# Nanobody recognition of a DUF2288 domain protein

The target is a DUF2288 domain-containing protein from Hahellaceae.

Target sequence: MTSDTQAHLAKLLEQTALIHWDELQVHFARGALIRVADNVDLVETALSIVKNDTAAVKGLQALKQLDAPNDDDARAWADQNPEFWALVIAPWVLIQGPIPPKE

Starting nanobody (both chains are numbered sequentially): QVQLQESGGGLVQAGGSLRLSCAASGSTSSIRYMGWYRQAPGKQREFVAISSDTYTIYAGSVKGRFTISRDNAKNTVYLQMNSLEPEDTAVYYCNVRSLGGQYWGQGTQVTVSA

Modelled complex:
Amino acid sequence: MTSDTQAHLAKLLEQTALIHWDELQVHFARGALIRVADNVDLVETALSIVKNDTAAVKGLQALKQLDAPNDDDARAWADQNPEFWALVIAPWVLIQGPIPPKE
Amino acid sequence: QVQLQESGGGLVQAGGSLRLSCAASGSTSSIRYMGWYRQAPGKQREFVAISSDTYTIYAGSVKGRFTISRDNAKNTVYLQMNSLEPEDTAVYYCNVRSLGGQYWGQGTQVTVSA
Repeated sequence: MTSDTQAHLAKLLEQTALIHWDELQVHFARGALIRVADNVDLVETALSIVKNDTAAVKGLQALKQLDAPNDDDARAWADQNPEFWALVIAPWVLIQGPIPPKE
Repeated sequence: QVQLQESGGGLVQAGGSLRLSCAASGSTSSIRYMGWYRQAPGKQREFVAISSDTYTIYAGSVKGRFTISRDNAKNTVYLQMNSLEPEDTAVYYCNVRSLGGQYWGQGTQVTVSA
């Protein structure tokens, strides 16, 4: 891994946070949310998008590892207000989750 | 739910070495990142190092002196700290990020004397 790549991953990791749905719903409304599948590294996915790695992004899309929340998701999450791991890559907001409720 | 147990802190002279360990237990299959932060007296908690399955990241101030490593079979992360300086004195916290949330250890004191 190159020094530049390590620095980029570090910045993206620092920008990743647990965010409640009520702060994310504005980005849902403008169509900016990208949901990353739980089995995929959120920060590496963000790097691929930032670097315009078209092959990596197309691979994730083909495996249905990137999608957008639908209206049913948004309605359920408005009621539950769960947390997501979230990472802003303007104009997009990548999310992963929701985090399961505490048992 | 993830429980963290840190160990390995202590008092050491400048130029010395310490190795920190943090063992995770509980719901460990969803762990994505394991790492270390530190907080010196009167300062904000700051990033030290973090490890995923595929990469590691270090703060600039520790790069080349500290090495993070991970034993996935034991869900344990290590921080080898070499060439310690008085400025490395802090409480070191284990940090885990998982699909179930974020977890912190209770901290272990590292004190580096001149």

All structures and binding outcomes here are computed predictions, not measurements.

## Step 1: p.Arg32Glu/p.Tyr58Phe

With p.Arg32Glu/p.Tyr58Phe, predicted affinity is far lower than for the starting nanobody, and no reliable pose emerges. In CDR1, Arg32 originally hydrogen-bonds to the backbone of target Asp38 and Val40 and rests against Asn39, while Tyr58 in CDR2 only grazes target Gln6. Placing a negative charge beside Asp38 is a plausible cause, but the mutations are not tested separately.

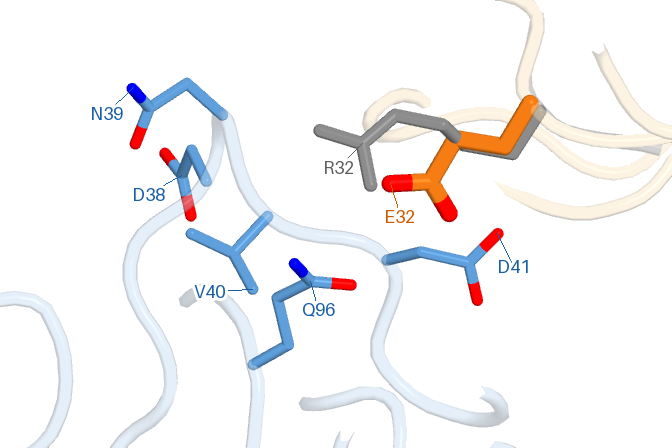
The p.Arg32Glu site with target Asp38, Asn39 and Val40, showing the old side chain in gray, the new in orange and target residues in blue. The close-ups each come from a single predicted structure, whose polar contacts are dashed; the discussion ignores those that don't recur across predictions.

## Step 2: p.Gly100Leu

The CDR3 mutation p.Gly100Leu raises predicted affinity and is carried forward. Glycine scarcely reaches target Ile99 and Pro100, whereas leucine packs against the Pro100 ring. This nonpolar contact apparently outweighs the loss of packing between binder Tyr33 and target Leu13.

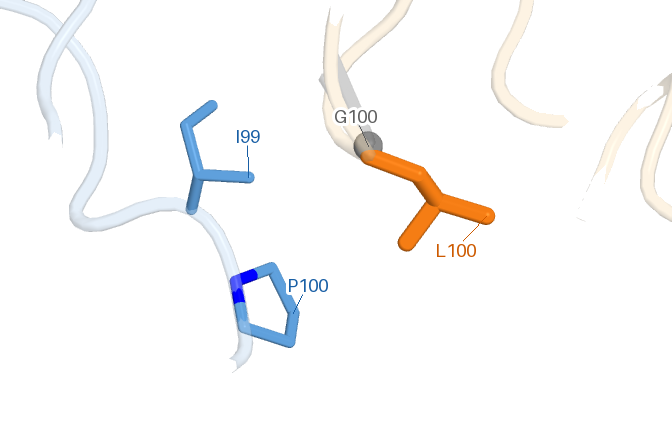
The p.Gly100Leu site with target Ile99 and Pro100.

## Step 3: p.Leu100Ile

Predicted affinity is lower with p.Leu100Ile, so leucine stays. Isoleucine also lies against target Pro100, and binder Arg32 gains a hydrogen bond to the backbone of target Val40. The contacts do not explain the decline; branching closer to the main chain may suit this loop less well.

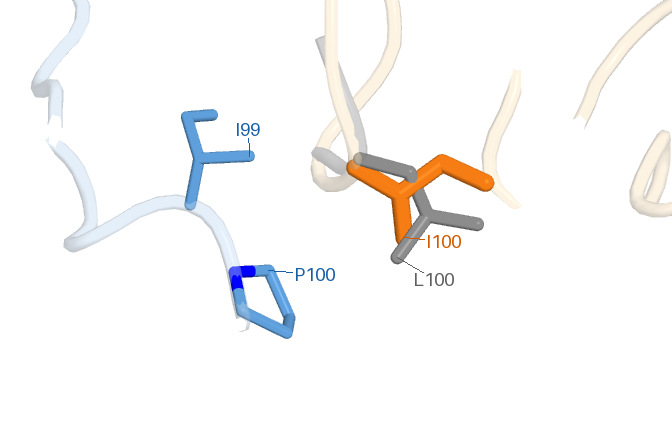
The p.Leu100Ile site with target Ile99 and Pro100.

## Step 4: p.Gly101Thr

Introducing p.Gly101Thr into CDR3 lowers predicted affinity sharply and leaves the pose uncertain. Gly101, which is retained, lightly touches target Leu18, Trp85 and Ile99. There may be little room for a side chain here, or the loop may need backbone angles that glycine adopts most easily.

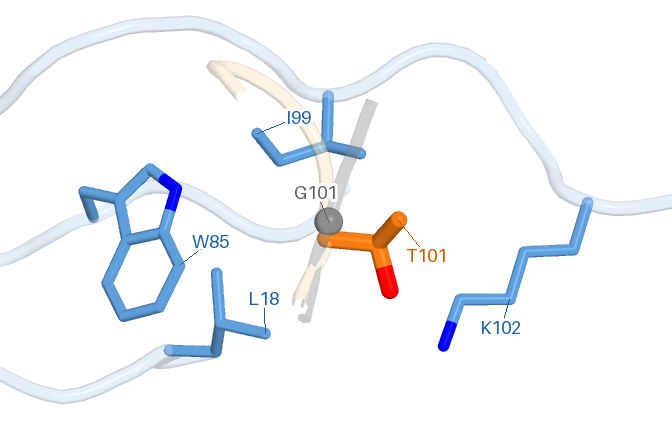
The p.Gly101Thr variant overlaid on the earlier pose, with target Leu18, Trp85 and Ile99.

## Step 5: p.Tyr55Asn

For p.Tyr55Asn in CDR2, predicted affinity is much lower, and the mutation is dropped. Tyrosine lies across target Met1, Leu9, Asp41 and Glu44 and hydrogen-bonds to Asp41. Asparagine keeps the Met1 and Leu9 contacts and hydrogen-bonds to Glu44, but loses Asp41. Despite added contacts from binder Arg32 and Tyr33, a short amide seems unable to replace the broad ring and its hydroxyl.

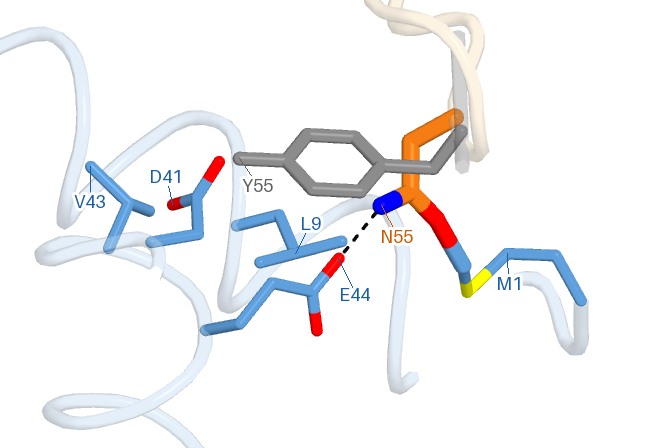
The p.Tyr55Asn site with target Met1, Leu9, Asp41 and Glu44.

## Step 6: p.Gly101Pro

The mutation p.Gly101Pro gives far lower predicted affinity, with no dependable pose, and is discarded. Proline adds bulk where glycine skirts target Leu18, Trp85 and Ile99, and it also constrains the backbone. Either effect could disturb CDR3.

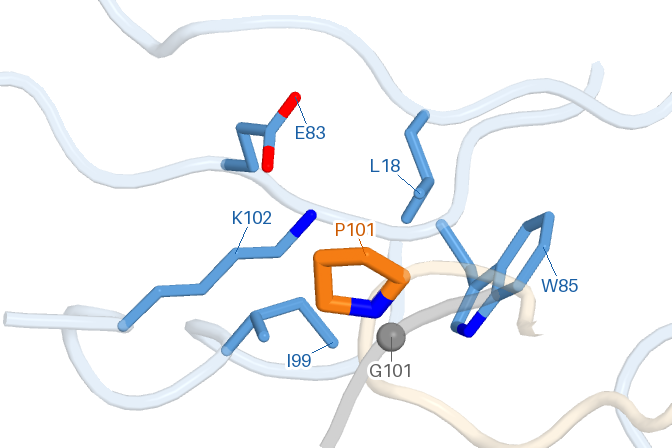
The p.Gly101Pro variant overlaid on the earlier pose, with target Leu18, Trp85 and Ile99.

## Step 7: p.Gly101Asn

With p.Gly101Asn, predicted affinity falls far below that of the best design so far, and the complex cannot be modelled with confidence. Asparagine tolerates some glycine-like backbone angles, so this result hints that space beside target Trp85 is limiting. Gly101 remains.

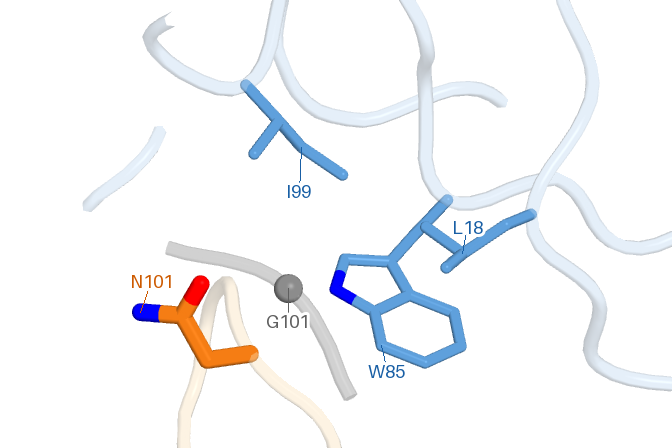
The p.Gly101Asn site with target Leu18, Trp85 and Ile99.

## Step 8: p.Ser52Gly

Predicted affinity drops with p.Ser52Gly in CDR2, so serine is kept. Its faint contact with target Asp41 disappears, and binder Tyr55 no longer packs against target Glu44. Ser52 may help to position the loop that presents this tyrosine.

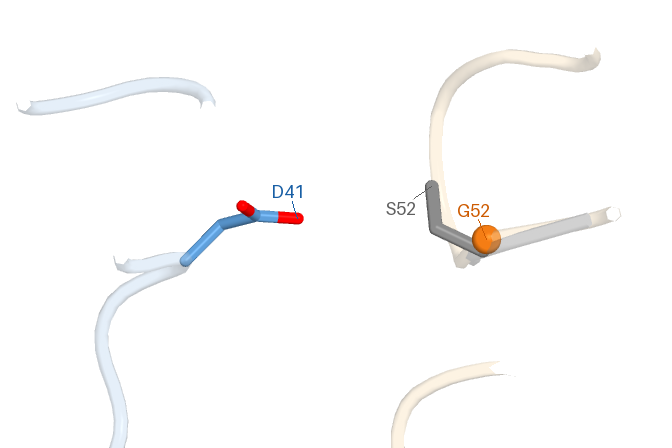
The p.Ser52Gly site with target Asp41.

## Step 9: p.Leu99Gly

The CDR3 mutation p.Leu99Gly makes predicted affinity far lower and is not adopted. Leucine sits against target Asp38 and Gln96, while the glycine variant has no trustworthy pose. Removing the whole side chain sacrifices that packing and may also make the loop too flexible.

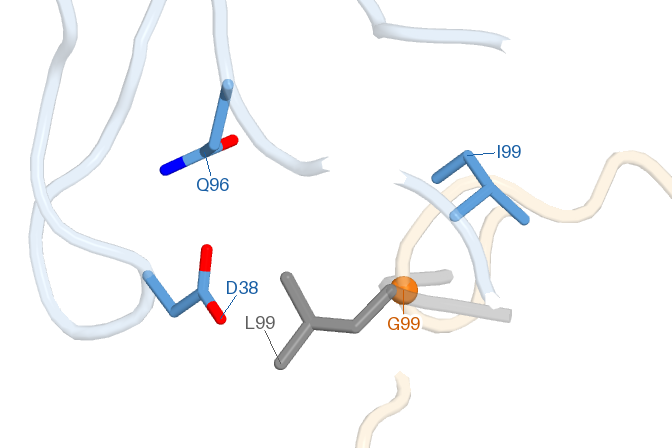
The p.Leu99Gly variant overlaid on the earlier pose, with target Asp38 and Gln96.

## Step 10: p.Thr56Pro

With p.Thr56Pro in CDR2, predicted affinity is higher, making this the best design so far. The threonine backbone hydrogen-bonds to target Gln6, whereas proline only brushes Met1 and Gln6. Elsewhere, binder Tyr33 regains target Leu13, and framework Lys63 forms a hydrogen bond to target Ser3. The benefit is probably indirect, perhaps arising from a stiffer loop.

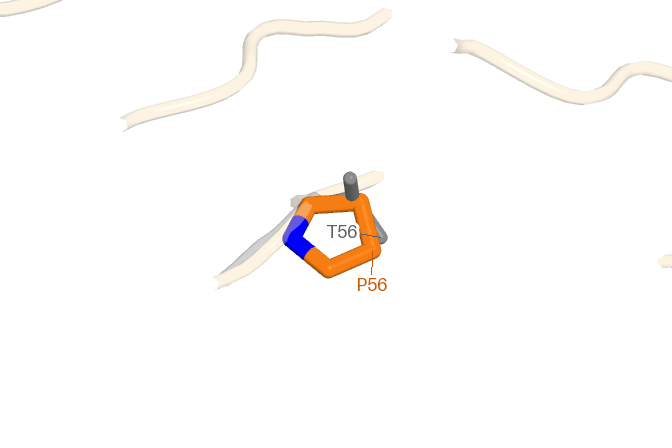
The p.Thr56Pro site, with no target residue near enough to be drawn.

## Step 11: p.Leu99Ala/p.Gln102Glu

The CDR3 pair p.Leu99Ala/p.Gln102Glu yields higher predicted affinity, and both mutations are carried forward. Ala99 gives up leucine's packing on target Asp38 and Gln96 and just reaches Ile99 and Pro100. Binder Glu102 lies against target Trp85, as glutamine did.

Binder Arg32 now forms a salt bridge with target Asp38 and both packs against and hydrogen-bonds to Gln96, although binder Tyr33 loses target Leu13. Alanine may free space for the arginine without loosening the backbone as glycine would, but neither mutation can be credited alone.

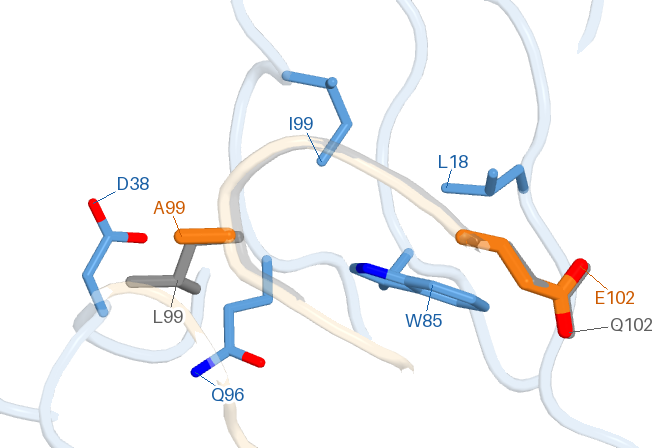
The p.Leu99Ala/p.Gln102Glu sites with target Asp38, Trp85, Gln96 and Ile99.

## Step 12: p.Tyr55Leu/p.Ser98Gly

Combining p.Tyr55Leu/p.Ser98Gly lowers predicted affinity, and neither is kept. Of the tyrosine's target partners, leucine retains only Met1, while Gly98 in CDR3 preserves serine's backbone hydrogen bond to target Trp85. Binder Thr54 and Tyr58 gain contacts with target Glu44 and Gln6, respectively, but binder Ile57 and Arg97 stop packing on target Leu13. Losing the aromatic ring is a likely contributor, though the two effects cannot be separated.

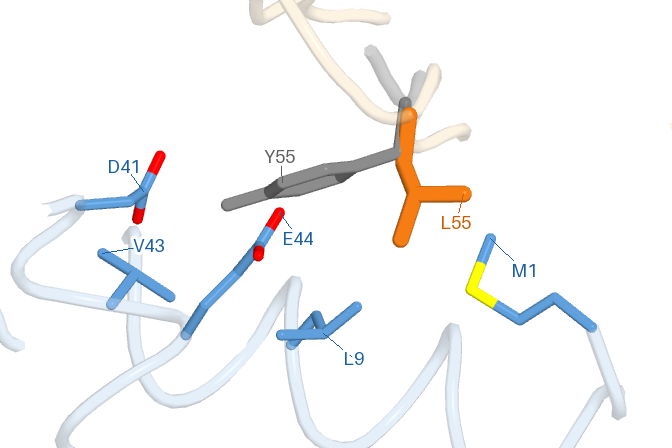
The p.Tyr55Leu site with target Met1, Leu9, Asp41 and Glu44.

## Step 13: p.Ser52Thr

For p.Ser52Thr, predicted affinity is lower, and serine stays. Threonine grazes target Asp41 much as serine does. Binder Tyr33 gains packing on target Leu13 and Asp41, but binder Tyr55 loses its packing on Asp41. Both replacements of Ser52 thus cost Tyr55 a contact, suggesting that serine is the size that best supports it.

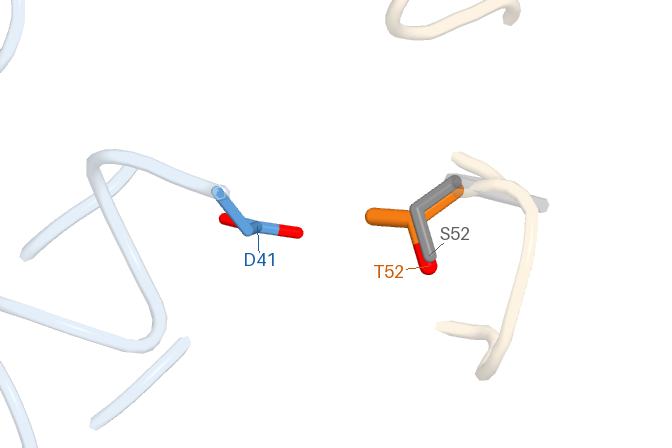
The p.Ser52Thr site with target Asp41.

## Step 14: p.Glu102Ser

A steep fall in predicted affinity follows p.Glu102Ser, and no convincing pose is found, so glutamate is retained. Glutamine and glutamate at this position both pack against target Trp85. Serine is probably too short to do the same.

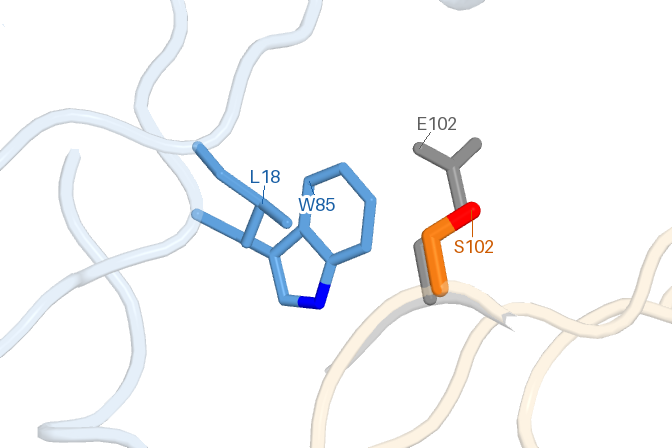
The p.Glu102Ser site with target Leu18 and Trp85.

## Step 15: p.Ser98Gln

With p.Ser98Gln, predicted affinity is much lower and the binding mode is unresolved; Ser98 remains. This position hydrogen-bonds to target Trp85 through its backbone, whether it holds serine or glycine. The longer glutamine may crowd CDR3 and prevent that close approach.

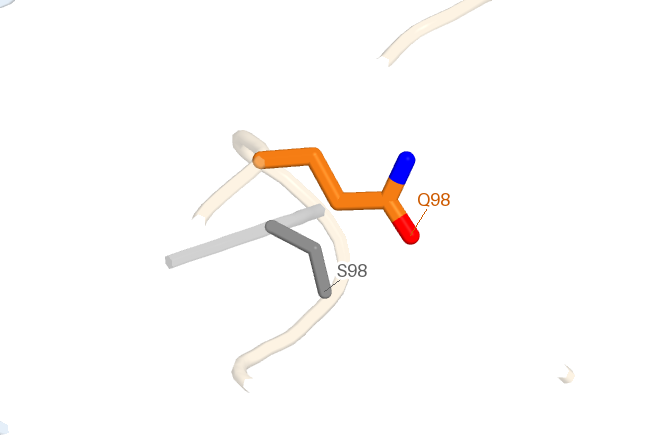
The p.Ser98Gln site, with no target residue near enough to be drawn.

## Step 16: p.Tyr55Asn

Repeating p.Tyr55Asn on the best design so far gives far lower predicted affinity, and tyrosine is kept. This time asparagine contacts only target Met1, losing Leu9, Asp41 and Glu44. Binder Ile57 also loses target Leu13, while binder Lys63 gains a hydrogen bond to target Gln6. The same outcome in two backgrounds supports a central role for Tyr55.

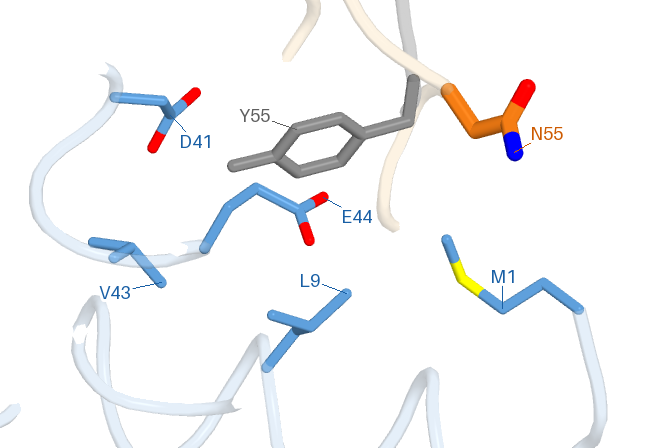
The p.Tyr55Asn site with target Met1, Leu9, Asp41 and Glu44.

## The resulting design and what the target favors

The best design overall comes from step 11 and carries p.Thr56Pro/p.Leu99Ala/p.Gly100Leu/p.Gln102Glu. Its predicted affinity is far higher than that of the starting nanobody, and its interface is modelled with confidence.

Final sequence: QVQLQESGGGLVQAGGSLRLSCAASGSTSSIRYMGWYRQAPGKQREFVAISSDTYPIYAGSVKGRFTISRDNAKNTVYLQMNSLEPEDTAVYYCNVRSALGEYWGQGTQVTVSA

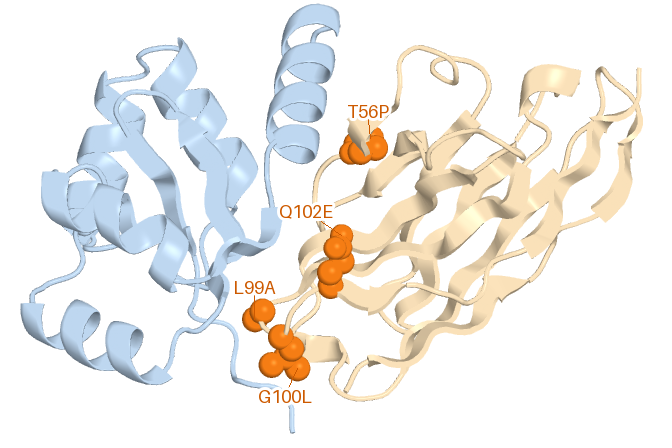
The final complex, with the target pale blue, the binder pale orange and side chains that differ from the start as orange spheres.

The predictions favor a binder that covers helical target Leu13, here using Phe47, Ile50, Ile57 and Arg97. At target Asp41 they favor hydrogen bonds from binder Tyr33 and Tyr55, with the latter's ring spanning target Met1, Leu9 and Glu44. Serine at binder position 52 and proline at 56 appear to support this arrangement.

Target Asp38 and Gln96 suit an arginine at binder position 32, with alanine at 99 in the favored combination. Target Pro100 suits leucine at binder position 100. Target Trp85 is best met by a backbone hydrogen bond from the small Ser98, packing from Arg97 and a long side chain such as glutamate at binder position 102.

The models argue against shrinking binder Tyr55 or Glu102, enlarging Ser98, resizing Ser52, or placing glycine at 99 or isoleucine at 100. They also disfavor every replacement tried for Gly101 and, less certainly, an acidic residue at 32.